Biochemist: The target is a MarR family transcriptional regulator from Actinomycetes: MRIARLVRADSSAEIAPHLYSVLTQLEHQPRTATQLADRDRVSGPAMTRTINALQRLDYVSRSADPDDGRHVIVSLTPEGAKTLRRVKRNRDAWMASRLEKLSDQELTVLAEAARILHKIQEE

The starting design is a 76-residue minibinder: QSPSIRRAIKPFNGVIEVLDGYKARYYSRIVDDTDDDDDDDEEIEEEAEEAFEEAMAENLELGLFYALLSILKSIA

Modelled complex:
């Protein structure tokens, strides 16, 4: 069996998409597991599995909601925050390296295509 | 980086985010169809990637986002 990681060019530097999505949601504030699941449009069990994986990596921690002790609050750890910054920096650098090879006209055309696709998706 | 590139990075990172969102939802569907709680995350991730690739052939919107990303990858 071969591990096929289509989301990573370097297996040591990237994380799976469902893990990355949770880290980005936690960048500026803690969130409940329910808020994370709702935002990602995934089931509670799938989000629990994702949070468990992130906790095993030491990227997130769980705590009780001080306003409602029945809710679980998920927060970035220092290692999770460090990893998130590194992955974001690497993605930006990869993108910039591609875009800087384009002429101004080509960049404008592709950026417009991206904007149109996002507009269509919102409908 | 030039100002043009800085303004353009965001919509293209958004393309990656859309594709990642689809992959995360396929991951969730496979988890929901599995009654096994073990540490098969890598197998689930691989199956989700295969499901995502099949969906691109059937979903025009998804296929267009992927085609744009593929163009960016080919520039190297």
């Amino acid at each position: 069996m071969r591990i096929a990681r289509l989301v990573r060019a370097d297996s040591s530097a990237e994380i799976a998409p469902h893990l990355y999505s949770v880290l980005t949601q936690l960048e500026h504030q803690p969130r409940t597991a329910t808020q994370l699941a709702d935002r990602d449009r995934v089931s509670g069990p799938a989000m629990t599995r994702t949070i468990n994986a992130l906790q095993r990596l030491d990227y997130v921690s769980r705590s009780a909601d001080p306003d409602d002790g029945r809710h679980v609050i998920v927060s970035l750890t220092p290692e999770g925050a460090k990893t998130l910054r590194r992955v974001k920096r690497n993605r930006d650098a990869w993108m910039a390296s591609r875009l800087e090879k384009l002429s101004d006209q080509e960049l404008t055309v592709l950026a417009e295509a991206a904007r149109i696709l996002h507009k269509i998706q919102e409908e | 980086q030039s100002p043009s590139i800085r303004r353009a990075i965001k919509p293209f990172n958004g393309v990656i985010e859309v594709l990642d969102g689809y992959k995360a939802r396929y991951y969730s569907r496979i988890v929901d169809d599995t009654d096994d709680d073990d540490d098969d995350d890598e197998e689930i991730e691989e199956e989700a990637e295969e499901a995502f690739e099949e969906a691109m052939a059937e979903n025009l919107e998804l296929g267009l986002f992927y085609a744009l990303l593929s163009i960016l990858k080919s520039i190297a």

Where does it sit?

Structural biologist: Binder helices 1 and 3 cover a largely hydrophobic target patch around M95, L99 and A114. Helices 1 and 2 meet a more polar region around target H18, S43 and R49. All structures and binding effects here come from computation rather than measurement.

Biochemist: What comes of F to Y at position 12, R to Q at 25 and E to D at 45?

Structural biologist: They are predicted to be strongly deleterious. No reliable pose emerges. Binder F12, in helix 1, originally nestles among target M95, L99, L110, A111 and A114, where a hydroxyl may be poorly accommodated, though any of the mutations could be responsible.

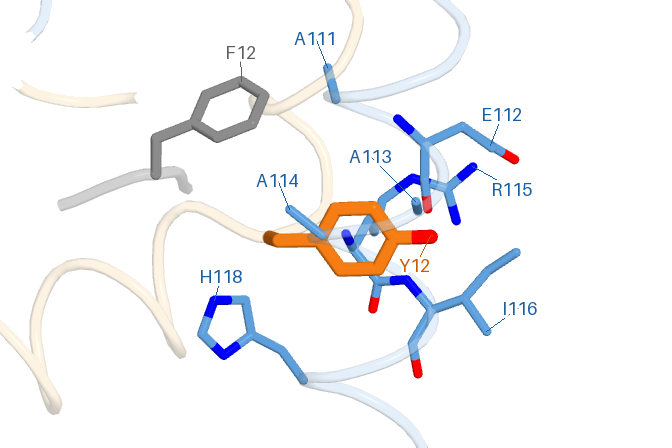
F to Y at position 12, overlaid on the earlier pose, with the old side chain gray, the new one orange and target residues including A111 and A114 blue. Throughout, dashed lines are the polar contacts of just the one model drawn; the text follows the consensus of the predictions, so the two can differ.

Biochemist: And E to T at position 45, with A to V at 76?

Structural biologist: That pair is expected to hurt. Binder position 45, in helix 2, loses target H18, while the terminal valine only grazes target R98, where alanine rested. Threonine may be too short to reach the histidine.

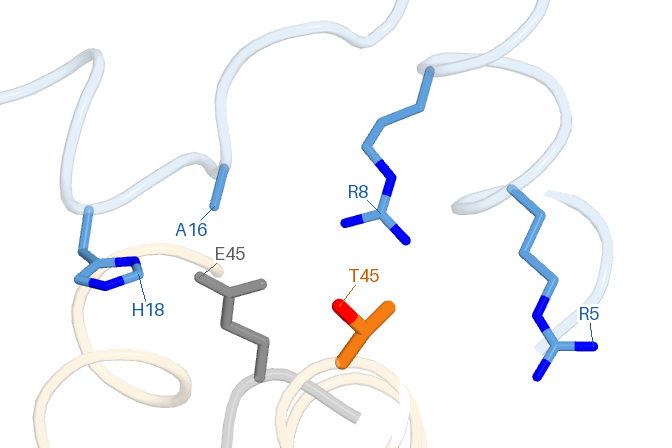
E to T at position 45, with target A16 and H18.

Biochemist: What about K to Y at position 23, in helix 1?

Structural biologist: It is predicted to strengthen binding and is carried forward. Lysine contacts target P17, while tyrosine reaches both P17 and H18. An aromatic face plausibly suits those two rings better than a flexible, charged chain.

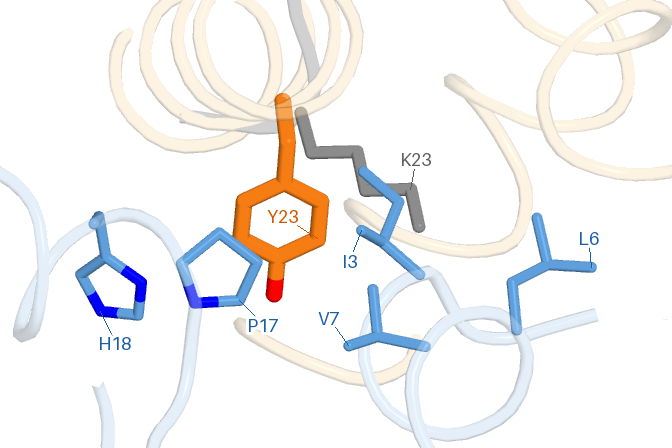
K to Y at position 23, with target P17 and H18.

Biochemist: Building on that, E to N at position 53, in helix 2?

Structural biologist: The prediction is neutral, so glutamate stays. It lies against target M1 and hydrogen-bonds to its backbone, whereas asparagine merely brushes the target's N-terminus. That bond seems dispensable.

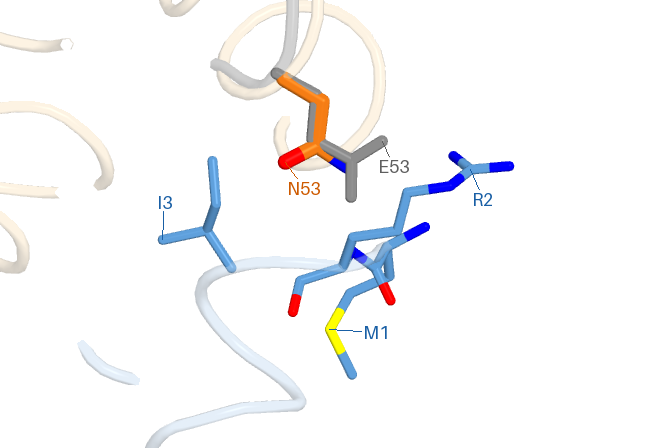
E to N at position 53, with target M1, R2 and I3.

Biochemist: How about I to H at position 9 and L to R at 19, both in helix 1?

Structural biologist: By the model, this variant is far less likely to bind. The original side chains touch target M95 and I3, respectively, and the variant cannot be placed reliably. Putting polar groups against these hydrophobic partners is probably costly.

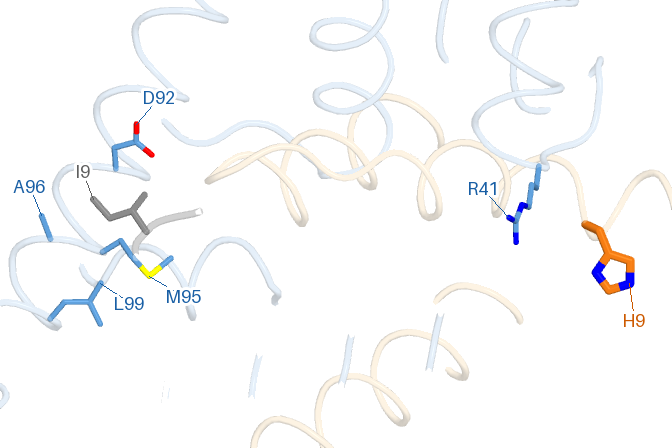
I to H at position 9, overlaid on the earlier pose, with target D92, M95 and A96.

Biochemist: D to A at position 39, with F to M at 65?

Structural biologist: These are predicted to be beneficial, and both are kept. Binder loop position 39 bonds to target R49 through its backbone, which alanine preserves. In helix 3, methionine retains target L117 and Q121 but gives up H118. Its flexibility may ease the fit, and binder Y22 gains a hydrogen bond to target Q121.

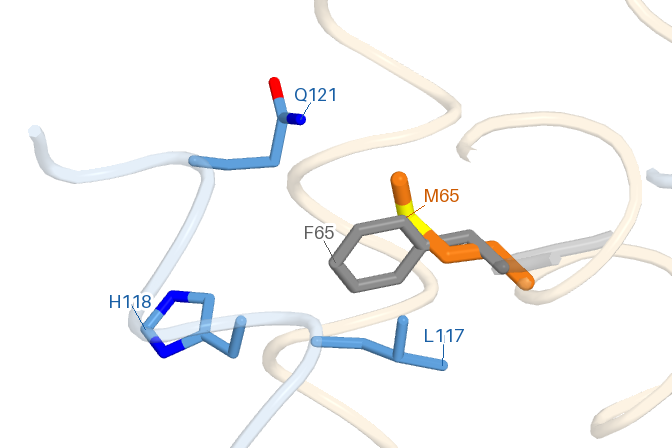
F to M at position 65, with target L117, H118 and Q121.

Biochemist: What does A to M at both positions 8 and 24 do?

Structural biologist: It is expected to make little difference against the best design so far, so neither is kept. Binder M8 adds target A111 to L107, and binder M24 adds target S21 and D40 to H18. The lost salt bridge from binder D20 to target R91 may offset that extra packing.

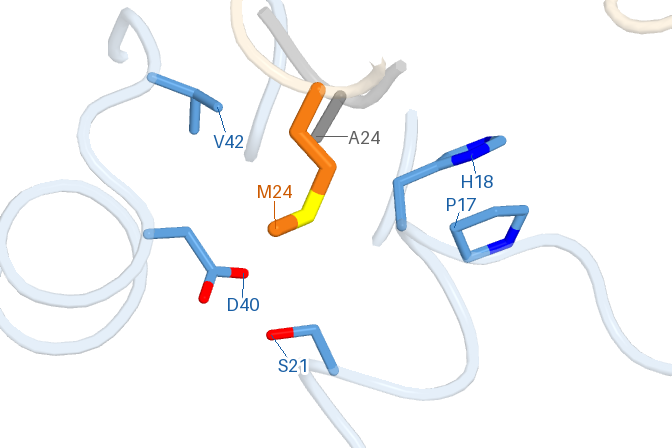
A to M at position 24, with target H18, S21 and D40.

Biochemist: L to F at position 19, and V to I at 31?

Structural biologist: Together they are predicted to weaken binding. Binder position 19 trades target I3 for V7, while position 31 keeps target A46 and R49. The larger side chains may fit less well, but the contacts give no clear cause.

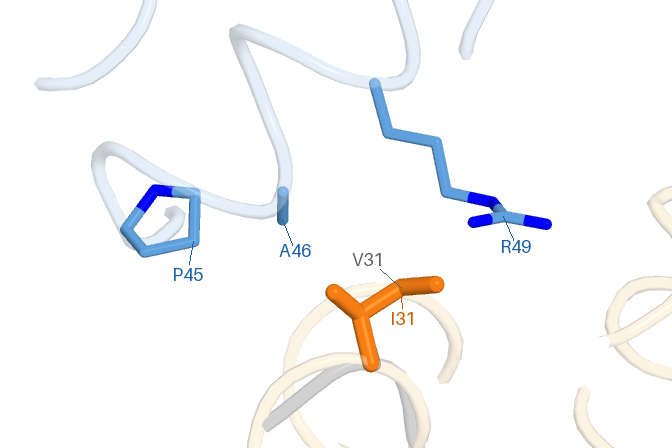
V to I at position 31, with target P45, A46 and R49.

Biochemist: How does a round with D to E at position 41 and E to V at 61 fare?

Structural biologist: It is predicted to be neutral and is set aside. Binder E41 keeps the salt bridge to target R49, exchanging the one to R56 for a hydrogen bond to H18. Binder position 61 swaps a hydrogen bond to target Q121 for packing against I120. These trades may balance.

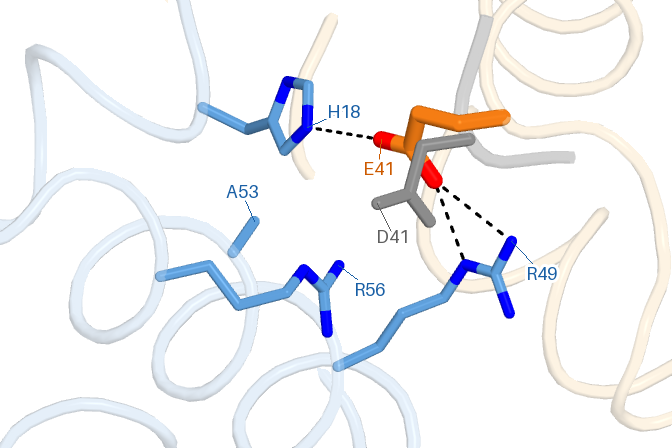
D to E at position 41, with target H18, R49 and R56.

Biochemist: A to I at position 8, V to L at 18 and D to Q at 32?

Structural biologist: The model makes that design less likely to bind. Isoleucine still touches target L107, and leucine adds target H118 to Q121. Glutamine touches target S43 without aspartate's hydrogen bond, one possible cost among these helix 1 changes.

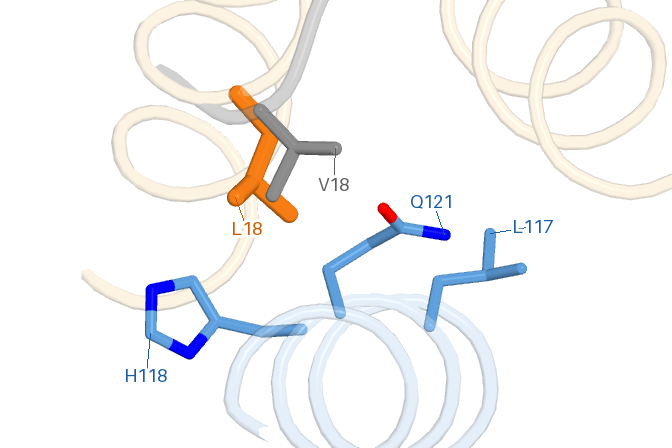
V to L at position 18, with target H118 and Q121.

Biochemist: And Y to F at position 27, with I to L at 75?

Structural biologist: No real change in binding is predicted, and neither is adopted. Binder F27 keeps target H18 and adds R49, suggesting the ring matters more than the hydroxyl. Binder L75 stays against target L102, its backbone hydrogen bond moving from target R98 to K101.

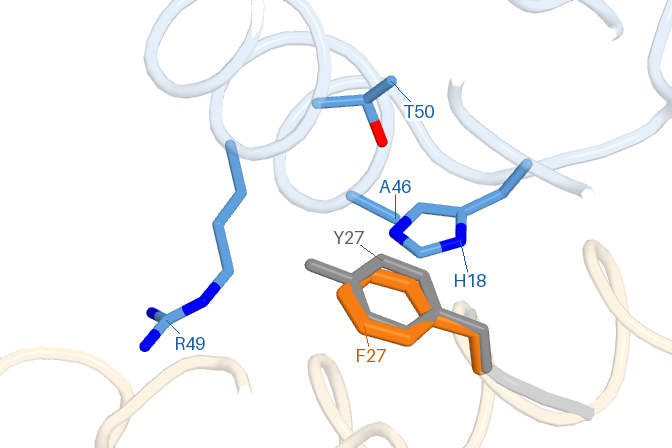
Y to F at position 27, with target H18 and R49.

Biochemist: A to G at position 24, plus I to E at 44?

Structural biologist: Those are expected to hurt. Glycine nearly loses alanine's contact with target H18 and may destabilize helix 1. Glutamate replaces isoleucine's packing against target R49 with a salt bridge, which apparently doesn't rescue the pair.

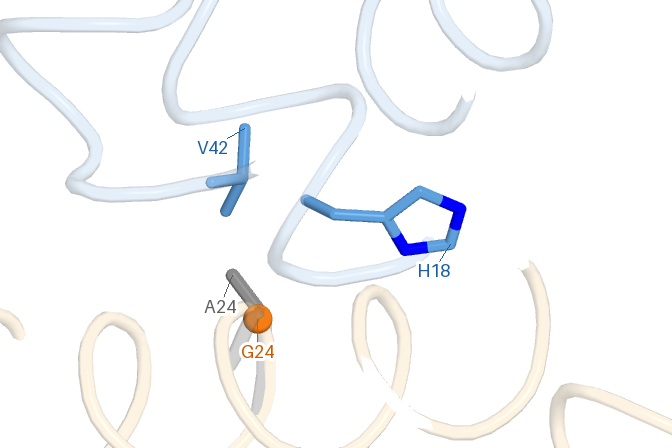
A to G at position 24, with target H18 and V42.

Biochemist: What of G to P at position 14, L to V at 72 and K to A at 73?

Structural biologist: The set is predicted to be neutral and is left behind. Proline settles against target H118, which glycine only grazes. In helix 3, valine keeps target L99 but trades M95 for W94 and R98, while alanine keeps target L6 and adds W94. This end seems able to repack.

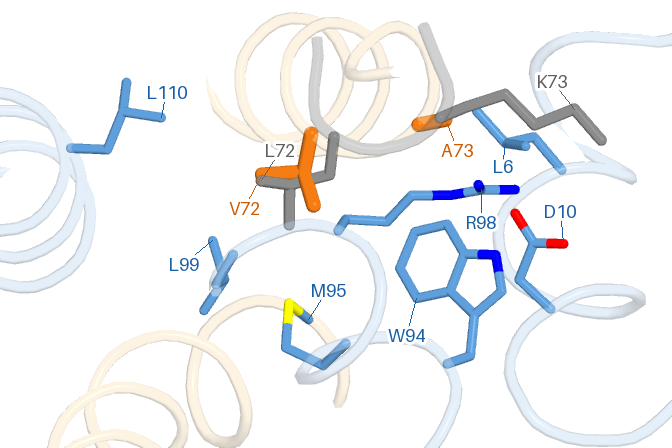
L to V at position 72 and K to A at 73, with target L6, W94, M95 and R98.

Biochemist: F to V at position 12, alone?

Structural biologist: That mutation is predicted to be deleterious. Valine retains target M95 and L110 but loses L99, A111 and A114. Hydrophobicity alone seems insufficient without the bulk to fill this pocket.

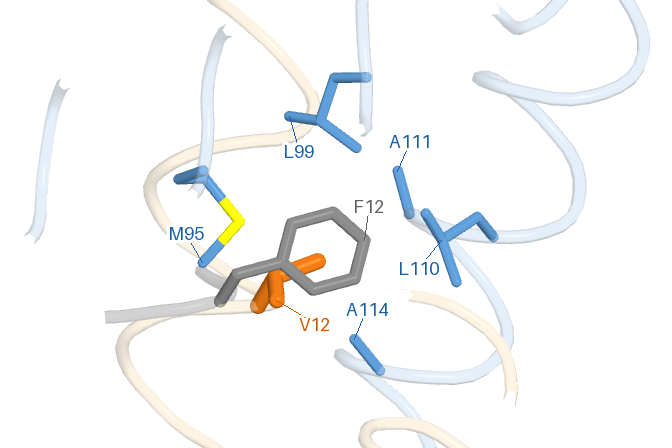
F to V at position 12, with target M95, L99, L110, A111 and A114.

Biochemist: A to S at position 76?

Structural biologist: It is expected neither to help nor to hurt, so alanine remains. Both residues only skim target R98 and K101, probably leaving a hydroxyl little to do.

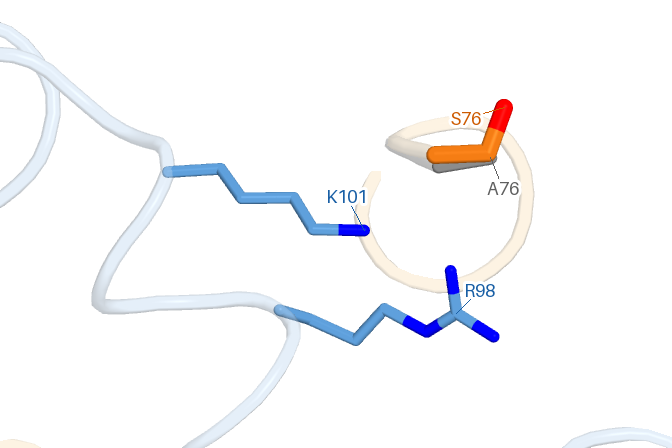
A to S at position 76, with target R98 and K101.

Biochemist: P to N at position 11, G to R at 21 and I to L at 75?

Structural biologist: This design is more likely to bind, by the model, and all three are kept. Binder N11 retains proline's contacts with target A114 and R115 and hydrogen-bonds to the A111 backbone. Binder R21 reaches target R39 and D40, where glycine had no stable partner, despite the like charge of R39. Binder L75 again bonds through its backbone to target K101. Replacing proline and glycine may also steady helix 1, but no mutation can be credited alone.

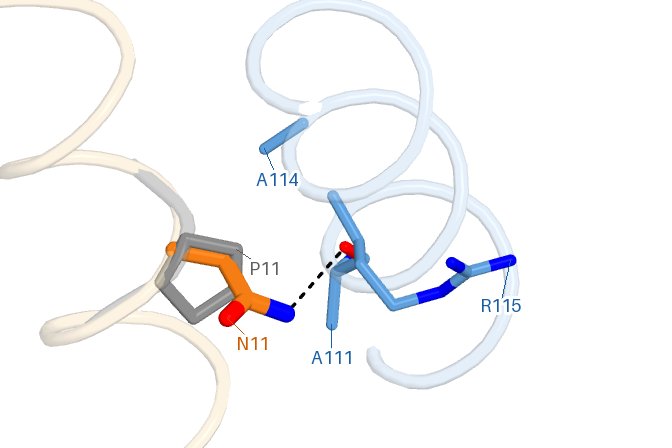
P to N at position 11, with target A111, A114 and R115.

Biochemist: Y to M at position 23, D to F at 40 and L to G at 69?

Structural biologist: They are predicted to weaken binding greatly. Binder position 23 keeps target P17 but loses M1 and H18. Binder positions 40 and 69 hardly touch the target either way. Losing the aromatic ring could contribute, as could a glycine loosening helix 3.

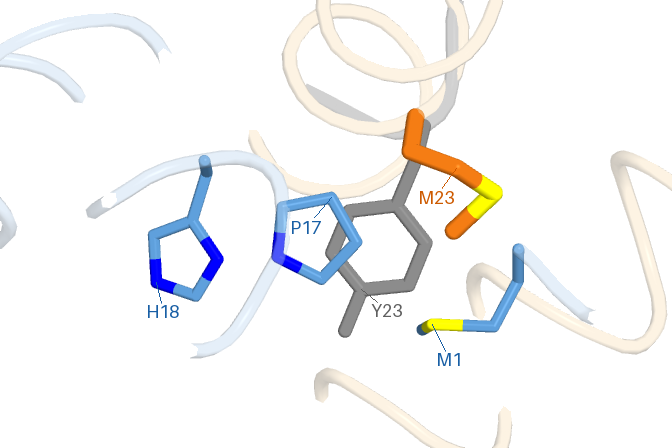
Y to M at position 23, with target M1, P17 and H18.

Biochemist: In helix 2, D to E at position 41, I to L at 44 and E to R at 45?

Structural biologist: By the model, this is about as likely to bind, and it isn't retained. Binder E41 bridges to target R49 but loses R56, and binder L44 slips away from target R49. Binder R45 still lies against target H18 despite the reversed charge.

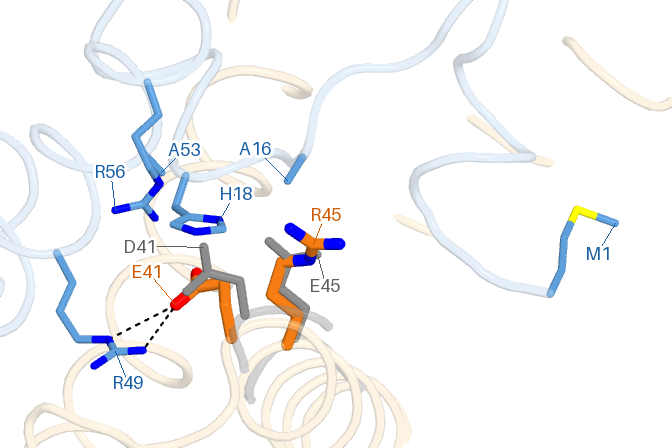
D to E at position 41 and E to R at 45, with target H18, R49 and R56.

Biochemist: E to Q at position 45?

Structural biologist: That is predicted to be neutral, and glutamate stays. Glutamine also rests against target H18. Taken with arginine and the shorter threonine and aspartate, this suggests reach matters more than charge, although those three came with other mutations.

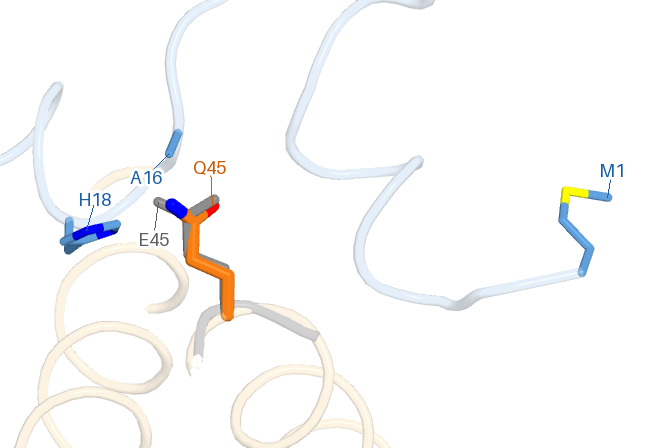
E to Q at position 45, with target M1, A16 and H18.

Biochemist: Which design is best overall?

Structural biologist: It combines K to Y at position 23, D to A at 39, F to M at 65, P to N at 11, G to R at 21 and I to L at 75. By the model, it is far more likely to bind than the starting design: QSPSIRRAIKNFNGVIEVLDRYYARYYSRIVDDTDDDDADDEEIEEEAEEAFEEAMAENLELGLMYALLSILKSLA

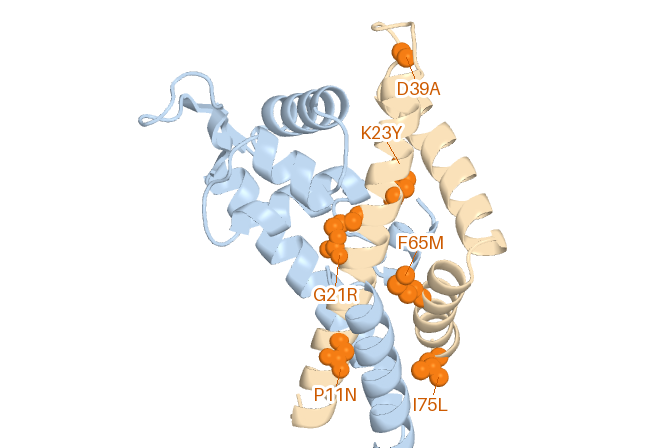
The final complex, with the target pale blue, the binder pale orange and side chains that differ from the start as orange spheres.

Biochemist: What does this target want from a binder?

Structural biologist: The predictions most clearly favor two aromatics: binder F12 filling the pocket around target M95 and A114, and binder Y23 against target P17 and H18. The favored design extends the hydrophobic face with its own I9, L19, M65 and L75. Its polar contacts include binder N11 to the target A111 backbone, binder D32 to target S43, and an acidic binder position 41 beside target R49. Binder position 45 seems to need enough length to reach target H18, whatever its charge.

The predictions disfavor shrinking binder F12. Less certainly, since those mutations came in groups, they disfavor polar side chains at binder positions 9, 12 and 19, and glycine at 24 or 69. An added contact or salt bridge does not by itself ensure better predicted binding.